The target is an AlpA family phage regulatory protein from the Alteromonas/Salinimonas group, and the sequence used here may be just one domain of it.

Target sequence: MQSSISILKQCEVLEITRQSSTTLWRQVKAGTFSPPIQIGAKATGYIKDEVNAVLTARSIGMPEKELKALVKKLVAQRKERANRLLETIAA

The site is mostly helical and brings together two separate stretches of the chain. The binder is a nanobody of 126 residues.

Starting nanobody: QVQLQESGGGLVQAGGSLRLSCAASGNTKRILVMGWYRQAPGKERELVASIFVFGATNYADSVKGRFTISRDNAKNTVYLQMNSLKPEDTAVYYCAASLGFIDYGQLSRPSKYDYWGQGTQVTVSS

Computed backbone of the complex, before any changes:
């Protein structure tokens, strides 16, 4: 097993960031925070590594334009990782 | 509750080195950032260096290139290696910890830190 994906609940993200749910949603809509994913029929969550990447960028004062680019890259990597996993399983 | 205990302070000649340690105990798993502040007589407490659990570090301009902050995750201990010490570095050095994220522009605000140690004296003689 190369790596496992850790998922954070929204409440855990809010606790870590000391933000309101409204602020978190605003950041997601603006593209400055990684968006949640569906992890089950009625369950959503945040990929811990993506949250850590966003918080790392903010901890060093990354400008908003670069932060948005980082978030787009994180989301794009989700599809790429999924495609690689599906190719591995299908082999 | 988290308790912070500083050690490693003392008297040193200018140009010398010291290594400060800050051991965290108690409910430490939620610590996201730790840092070192210092306070000279008659001055406000100022940020020296900070380190996030993710590895990101920040330094005051006055110590860049001379001081290095590091963390031993296994021991829940943060270190401040202070090289090329100057008389201006004389102060009480405090360890601080936060259970929540602190944005870059707010790292120097003491009110953002949840826990503080008692401080350790560093004296640099000329």
């Amino acid at each position: 097993m190369q790596s496992s994906i850790s998922i954070l609940k929204q409440c855990e993200v809010l606790e870590i960031t000391r933000q309101s749910s409204t602020t978190l949603w605003r950041q997601v809509k603006a593209g400055t925070f990684s968006p949640p994913i569906q992890i089950g029929a009625k369950a959503t969550g945040y990929i811990k590594d993506e949250v850590n990447a966003v918080l790392t960028a903010r901890s060093i004062g990354m400008p908003e334009k670069e932060l948005k680019a980082l978030v787009k890259k994180l989301v794009a990597q989700r599809k790429e990782r999924a495609n690689r996993l599906l190719e591995t399983i299908a082999a | 509750q988290v308790q912070l205990q500083e050690s490693g302070g003392g008297l040193v000649q200018a140009g010398g080195s010291l290594r400060l340690s800050c051991a965290a105990s108690g409910n430490t798993k939620r610590i996201l950032v730790m840092g070192w502040y210092r306070q000279a007589p008659g001055k406000e407490r100022e940020l020296v260096a900070s380190i996030f659990v993710f590895g990101a570090t920040n330094y005051a301009d006055s110590v860049k290139g001379r001081f290095t902050i590091s963390r031993d995750n296994a021991k829940n201990t943060v270190y401040l290696q202070m090289n090329s010490l100057k008389p201006e570095d004389t102060a009480v050095y405090y360890c601080a910890a936060s259970l929540g994220f602190i944005d870059y522009g707010q790292l120097s605000r003491p009110s953002k830190y949840d826990y503080w140690g008692q401080g350790t004296q560093v004296t640099v003689s000329s």

One stretch of the target supplies E15, I16, T17 and the loop residue R18. The other supplies N52, L55, T56, R58, S59, I60 and the loop residue G61. Numbering runs sequentially along each chain, with no antibody scheme. Nothing here is measured; every structure and outcome is a prediction.

All mutations are in the nanobody. Each mutant is built from and compared with the parent, the best design so far, and its mutations carry forward only if it replaces that parent.

Q: F52 in CDR2 rests against target S59, and D103 in CDR3 forms a salt bridge with target R58. Do F52V and D103G together damage binding?

A: They do; predicted binding suffers badly, and no reliable bound arrangement emerges. Valine offers less surface than a ring, and glycine has no charge to pair with arginine. Either loss could be responsible.

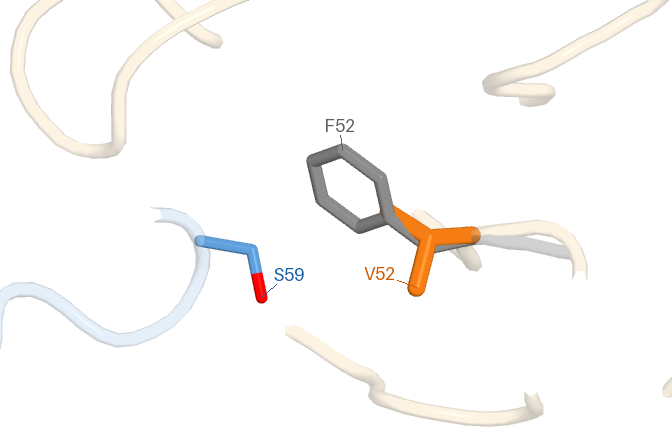
F52V near target S59, overlaid on the parent's pose, with the old side chain gray, the new one orange and target residues blue. Only one of the repeated predictions is pictured each time, with dashes for its possible hydrogen bonds; only those that persist from model to model count as bonds in the text.

Q: In CDR3, F101 lies against target L55, R58 and S59 and shares a backbone hydrogen bond with target I16, while Y104 covers target S59, I60 and G61. What do F101M and Y104E do to affinity?

A: They lower it sharply in the prediction, leaving the nanobody's placement uncertain. Trading two broad rings for a flexible chain and an acid probably strips away much of the packing, though their separate effects are unknown.

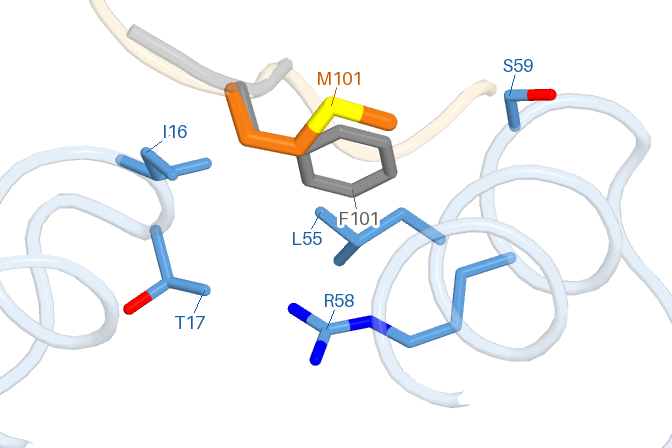
F101M on the parent's pose, with target I16, L55, R58 and S59.

Q: Does F101T alone, replacing the ring that meets target L55, R58 and S59, compromise recognition?

A: Yes, modelled recognition is severely compromised, with no convincing complex. Threonine could in principle keep the backbone hydrogen bond, so the likely problem is its short, polar side chain, which cannot span the same patch.

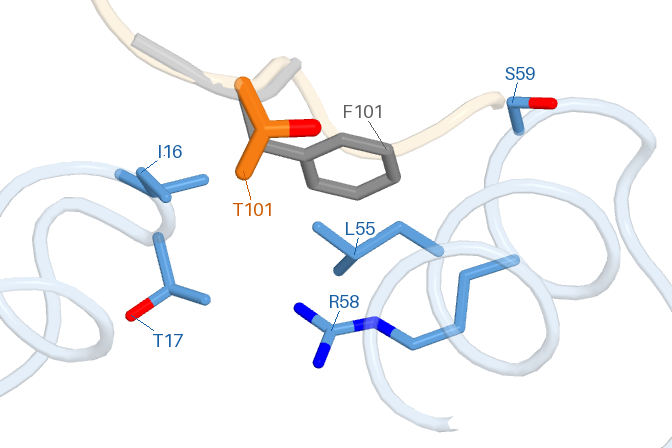
F101T on the parent's pose, beside target I16, L55, R58 and S59.

Q: Y104 lies across target S59, I60 and G61, and D114, also in CDR3, pairs with the charge of target R18. Do Y104Q and D114E damage binding?

A: They do; computed binding suffers greatly, and the docking becomes uncertain. Glutamine lacks tyrosine's flat face, while glutamate keeps the charge but holds it farther out. The missing ring is a plausible cause, but the longer acid may matter too.

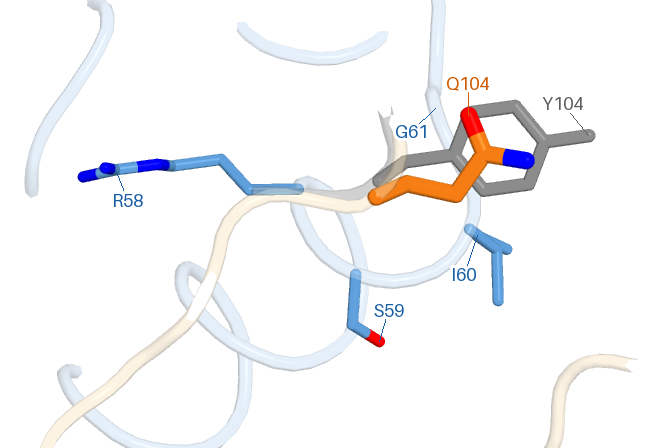
Y104Q with target R58, S59, I60 and G61.

Q: What does D103S, at the CDR3 position that forms the salt bridge with target R58, do to affinity?

A: It lowers predicted affinity steeply, and no dependable pose remains. Serine can form hydrogen bonds but is shorter and neutral, so this single mutation suggests that the negative charge itself matters.

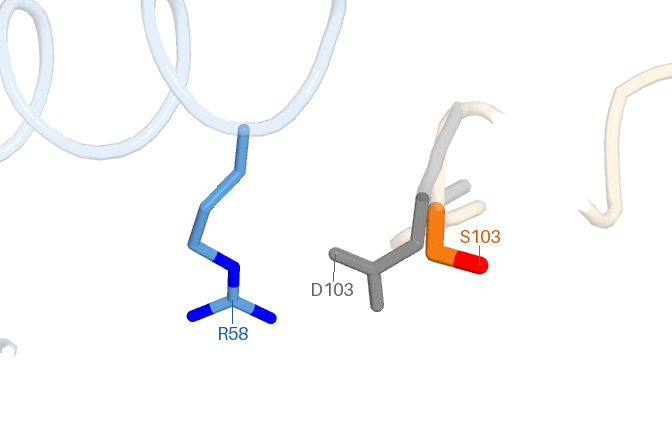
D103S on the parent's pose, next to target R58.

Q: G100 in CDR3 only grazes target I16 and R18. Does G100D compromise recognition?

A: Yes, recognition is predicted to be far poorer, without a well-defined complex. An acid near an arginine looks attractive, but aspartate may crowd this spot or lose its surrounding water without reaching a good salt-bridge geometry.

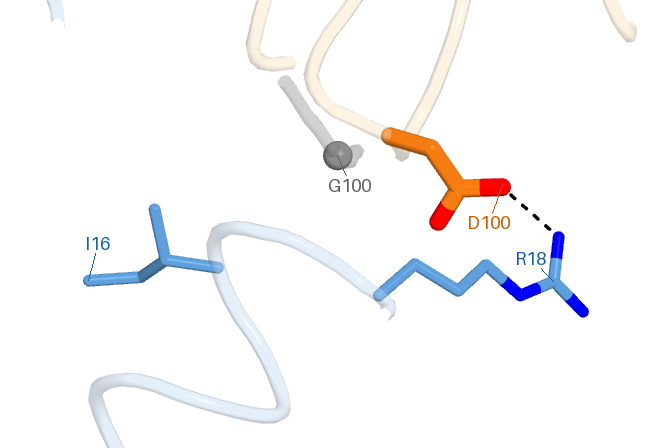
G100D with target I16 and R18.

Q: The ring of F101 sits against target L55, R58 and S59. Does F101R damage binding?

A: It does; expected binding suffers heavily, and the nanobody cannot be placed reliably. Arginine is large, but it would put a positive charge beside the target's L55 and R58. Taken with the threonine result, this suggests a need for bulk that is also nonpolar.

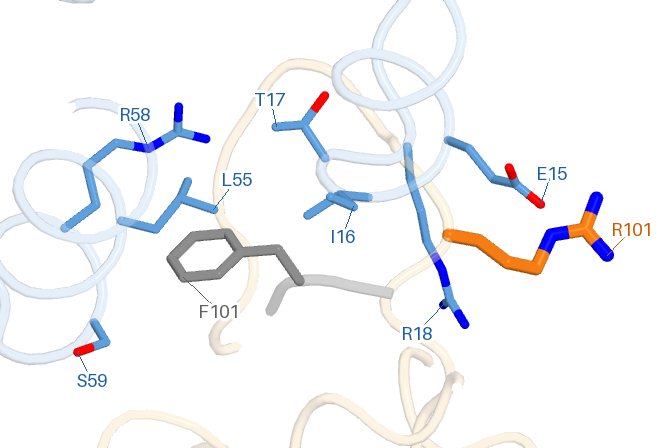
F101R on the parent's pose, with target residues including I16, R18, L55 and R58.

Q: L32 in CDR1 leans on target I16, while G105 in CDR3 has no lasting contact with the target. What do L32M and G105P do to affinity?

A: They raise predicted affinity, and this mutant becomes the parent. M32 still meets target I16, and P105 still makes no steady contact, so the contacts do not explain the gain. Methionine may fit more comfortably, or proline may stiffen CDR3 in a useful shape; neither can be credited alone.

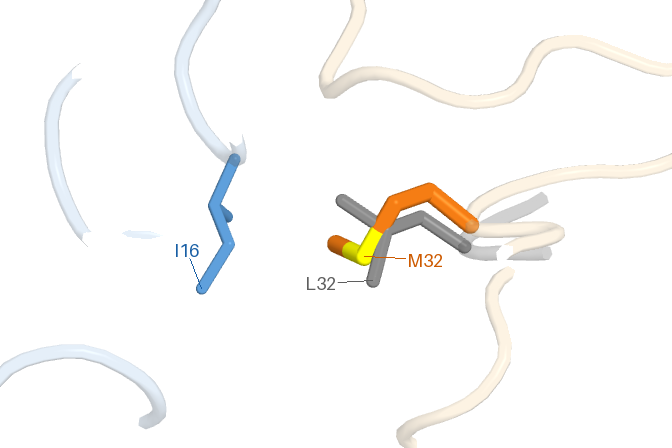
L32M beside target I16.

Q: In this parent, Y104 covers target S59, I60 and G61 and shares a backbone hydrogen bond with target R58, while G100 skims target I16 and R18. Do G100L and Y104D compromise recognition?

A: Yes, computed recognition deteriorates greatly, and no trustworthy pose is found. Leucine may be too bulky at position 100, and aspartate probably cannot replace the packing of a ring. Either could be enough.

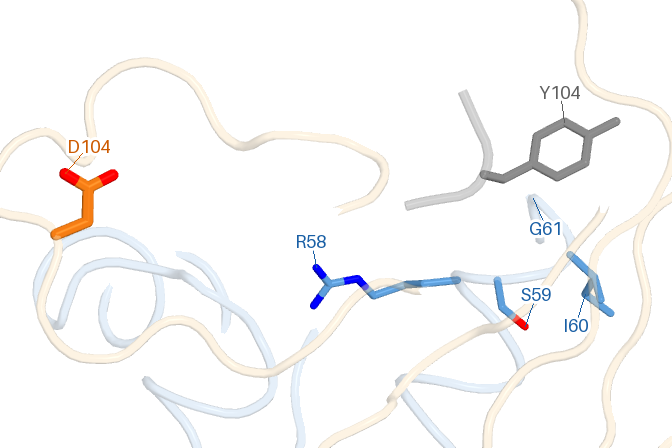
Y104D on the parent's pose, with target R58, S59, I60 and G61.

Q: A56 in CDR2 lightly brushes target T56, S59 and I60. Does A56K damage binding?

A: It does; modelled binding suffers badly. K56 reaches target I60, but the nanobody's N58 loses its hydrogen bond to the backbone of target S59. Accommodating the long lysine may shift CDR2, so that a new contact costs a more useful one.

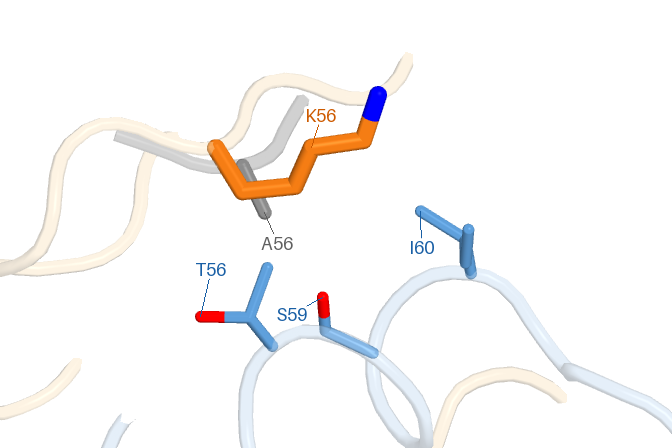
A56K with target T56, S59 and I60.

Q: D103 pairs with the positive charge of target R58. What does D103Y do to affinity?

A: It lowers expected affinity by a wide margin, leaving the bound arrangement unresolved. Glycine, serine and tyrosine differ greatly in size but all lack a charge, which points to the salt bridge as the common loss.

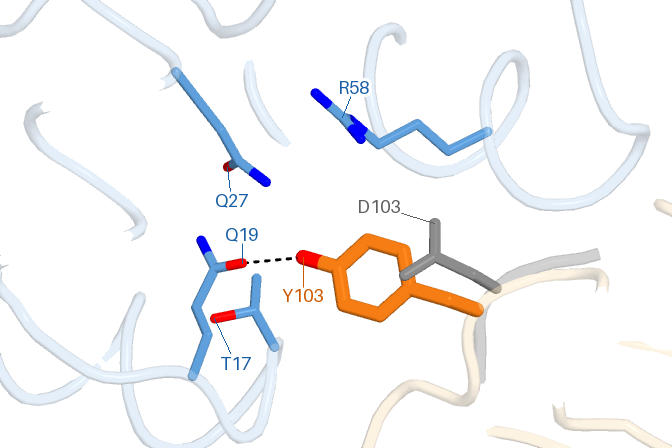
D103Y with target T17, Q19, Q27 and R58.

Q: L107 in CDR3 makes only glancing contact with target S59. Does L107E compromise recognition?

A: Yes, predicted recognition is much worse. E107 has no persistent contact with the target, but so small a change in contacts hardly explains the result. Leucine may instead help support the shape of CDR3.

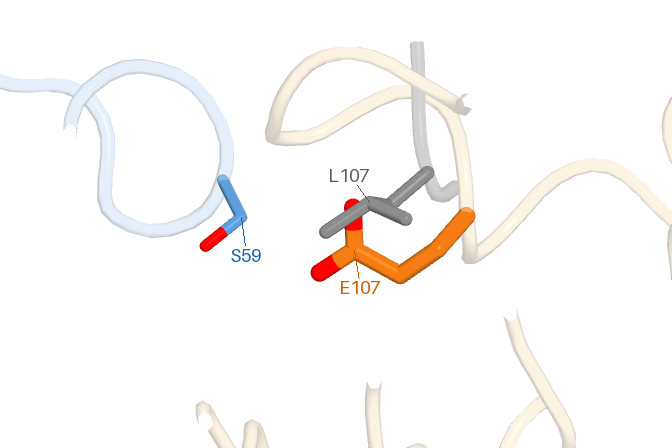
L107E near target S59.

Q: G100 sits just within reach of target I16 and R18. Does G100A damage binding?

A: It doesn't; predicted binding improves, and A100 joins M32 and P105 in the parent. The alanine packs against target R18. A methyl group seems to fill a small gap that may not accommodate aspartate or leucine, and it could also make the loop less floppy.

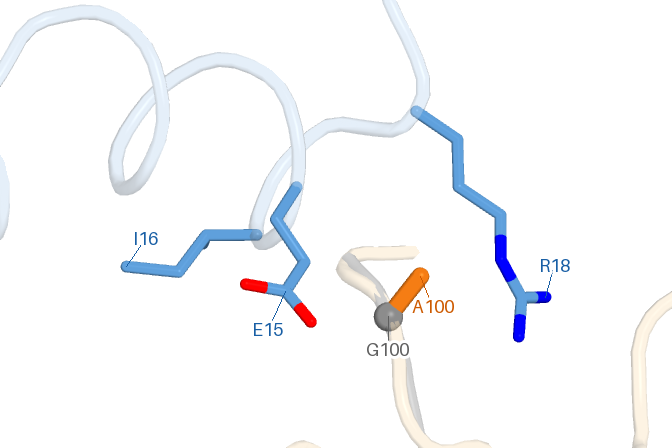
G100A with target E15, I16 and R18.

Q: F52 rests on target S59, and S98 in CDR3 only brushes target R18 in this parent. What do F52A and S98L do to affinity?

A: They lower computed affinity drastically, with no reliable complex to inspect. Alanine removes the ring's surface, and leucine may crowd the region near target R18. Both mutants that shrink F52 carry a second mutation, so its importance is likely but unproven.

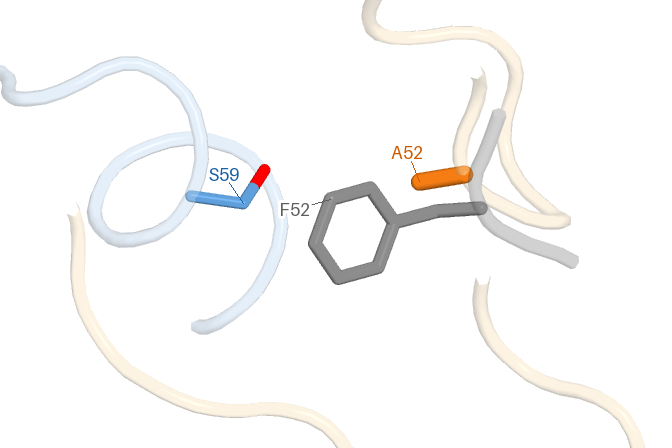
F52A beside target S59.

Q: N58 in CDR2 hydrogen-bonds to the backbone of target S59. Y104 bonds through its backbone to target R58 and covers target S59, I60 and G61. Do N58I and Y104L compromise recognition?

A: Yes, modelled recognition is heavily compromised. I58 merely grazes target S59, and L104 keeps only its packing on that serine. Elsewhere, the nanobody's F54 trades target S59 for target N52, and its R30 loses a salt bridge with target E15. Isoleucine's side chain cannot hydrogen-bond and leucine covers less than tyrosine, which may together let the interface slip.

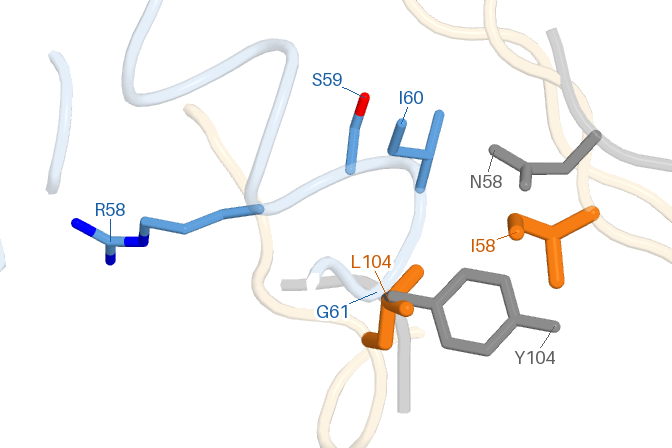
Y104L and N58I with target R58, S59, I60 and G61.

Q: L107 lies at the fringe of the interface, just touching target S59. Does L107Y damage binding?

A: It does; expected binding suffers greatly. Y107 touches target S59 just as lightly, so the contacts offer no explanation. Since both an acid and a ring fare poorly, leucine's shape may matter within the nanobody itself.

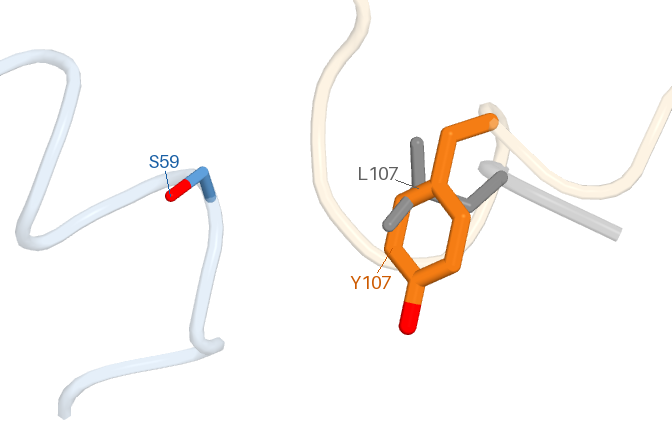
L107Y near target S59.

Q: F54 in CDR2 lies along target L55, T56 and S59, while S98 grazes target R18. What do F54Y and S98I do to affinity?

A: They lower it severely in the prediction, and no clear pose emerges. The added hydroxyl may be buried without a partner, or branched isoleucine may not fit where serine does. Both mutants that enlarge S98 fare badly, but neither isolates that change.

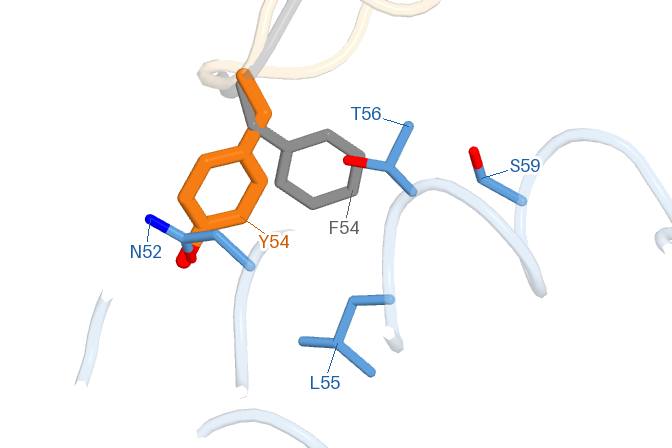
F54Y on the parent's pose, with target N52, L55, T56 and S59.

Q: In CDR1, R30 forms a salt bridge with target E15, and M32 leans on target I16. Do R30K and M32Y compromise recognition?

A: No, predicted recognition improves, and this mutant becomes the parent. K30 only skims target E15, Y32 keeps the contact with target I16, and the nanobody's F101 now packs on that isoleucine too. Enclosing it more snugly may outweigh the lost salt bridge, although the two mutations cannot be judged separately.

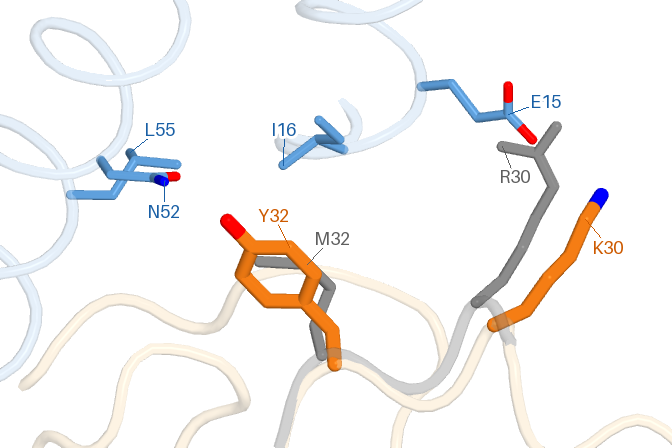
M32Y and R30K with target E15, I16, N52 and L55.

Q: L107 brushes target S59, and D114 forms a salt bridge with target R18. Do L107F and D114N damage binding?

A: They do; computed binding suffers badly. F107 still only brushes target S59, and neutral N114 scarcely reaches target R18. The nanobody's N58 and Y104 lose their hydrogen bonds to the target backbone, and its F54 shifts from target S59 to target N52. Losing the charge may loosen the whole interface, but a ring at position 107 is also suspect, given the tyrosine result.

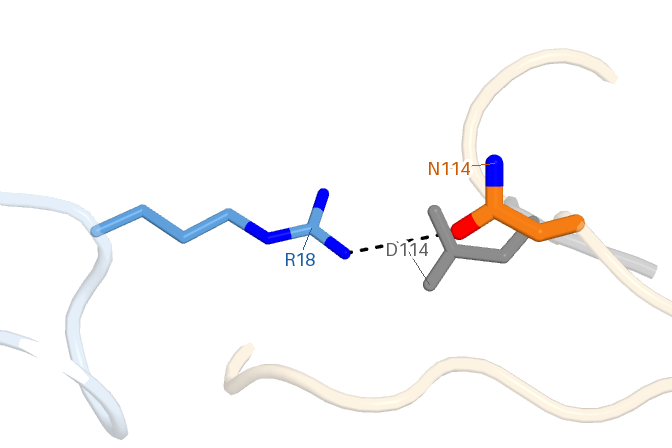
D114N beside target R18.

The best design overall carries R30K, L32Y (by way of methionine), G100A and G105P. It is predicted to bind far better than the starting nanobody, and its interface is modelled with confidence.

Final nanobody: QVQLQESGGGLVQAGGSLRLSCAASGNTKKIYVMGWYRQAPGKERELVASIFVFGATNYADSVKGRFTISRDNAKNTVYLQMNSLKPEDTAVYYCAASLAFIDYPQLSRPSKYDYWGQGTQVTVSS

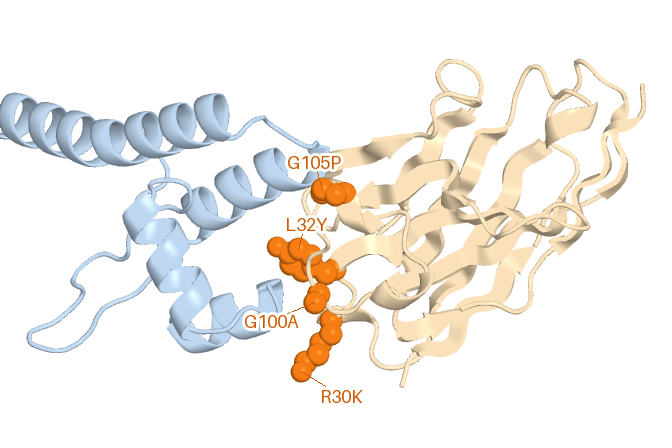
The whole final complex, with the target pale blue, the nanobody pale orange and the side chains that differ from the start as orange spheres.

Against this target, the predictions favor aromatic packing supported by two salt bridges. In CDR3, F101 covers target I16, L55, R58 and S59, Y104 covers target S59 through G61, and both hydrogen-bond backbone to backbone with the target. The nanobody's D103 and D114 pair with target R58 and R18, respectively. The case is firmest for a large nonpolar ring at 101 and an acid at 103, since single mutations test those positions.

Around that core, the favored nanobody has a small alanine at 100 against target R18 and a leucine at 107. With support only from paired mutations, it also keeps phenylalanines at 52 and 54 and a hydrogen-bonding asparagine at 58, and has tyrosine at 32 on target I16, lysine at 30 and proline at 105. The salt bridge to target E15 appears dispensable.

The predictions argue against shrinking the interface rings, neutralizing either aspartate, or putting bulky side chains at nanobody positions 56, 98 and 100. They also discourage an acid at 100, and an acid or a ring at 107, even though the starting residues at both positions hardly touch the target.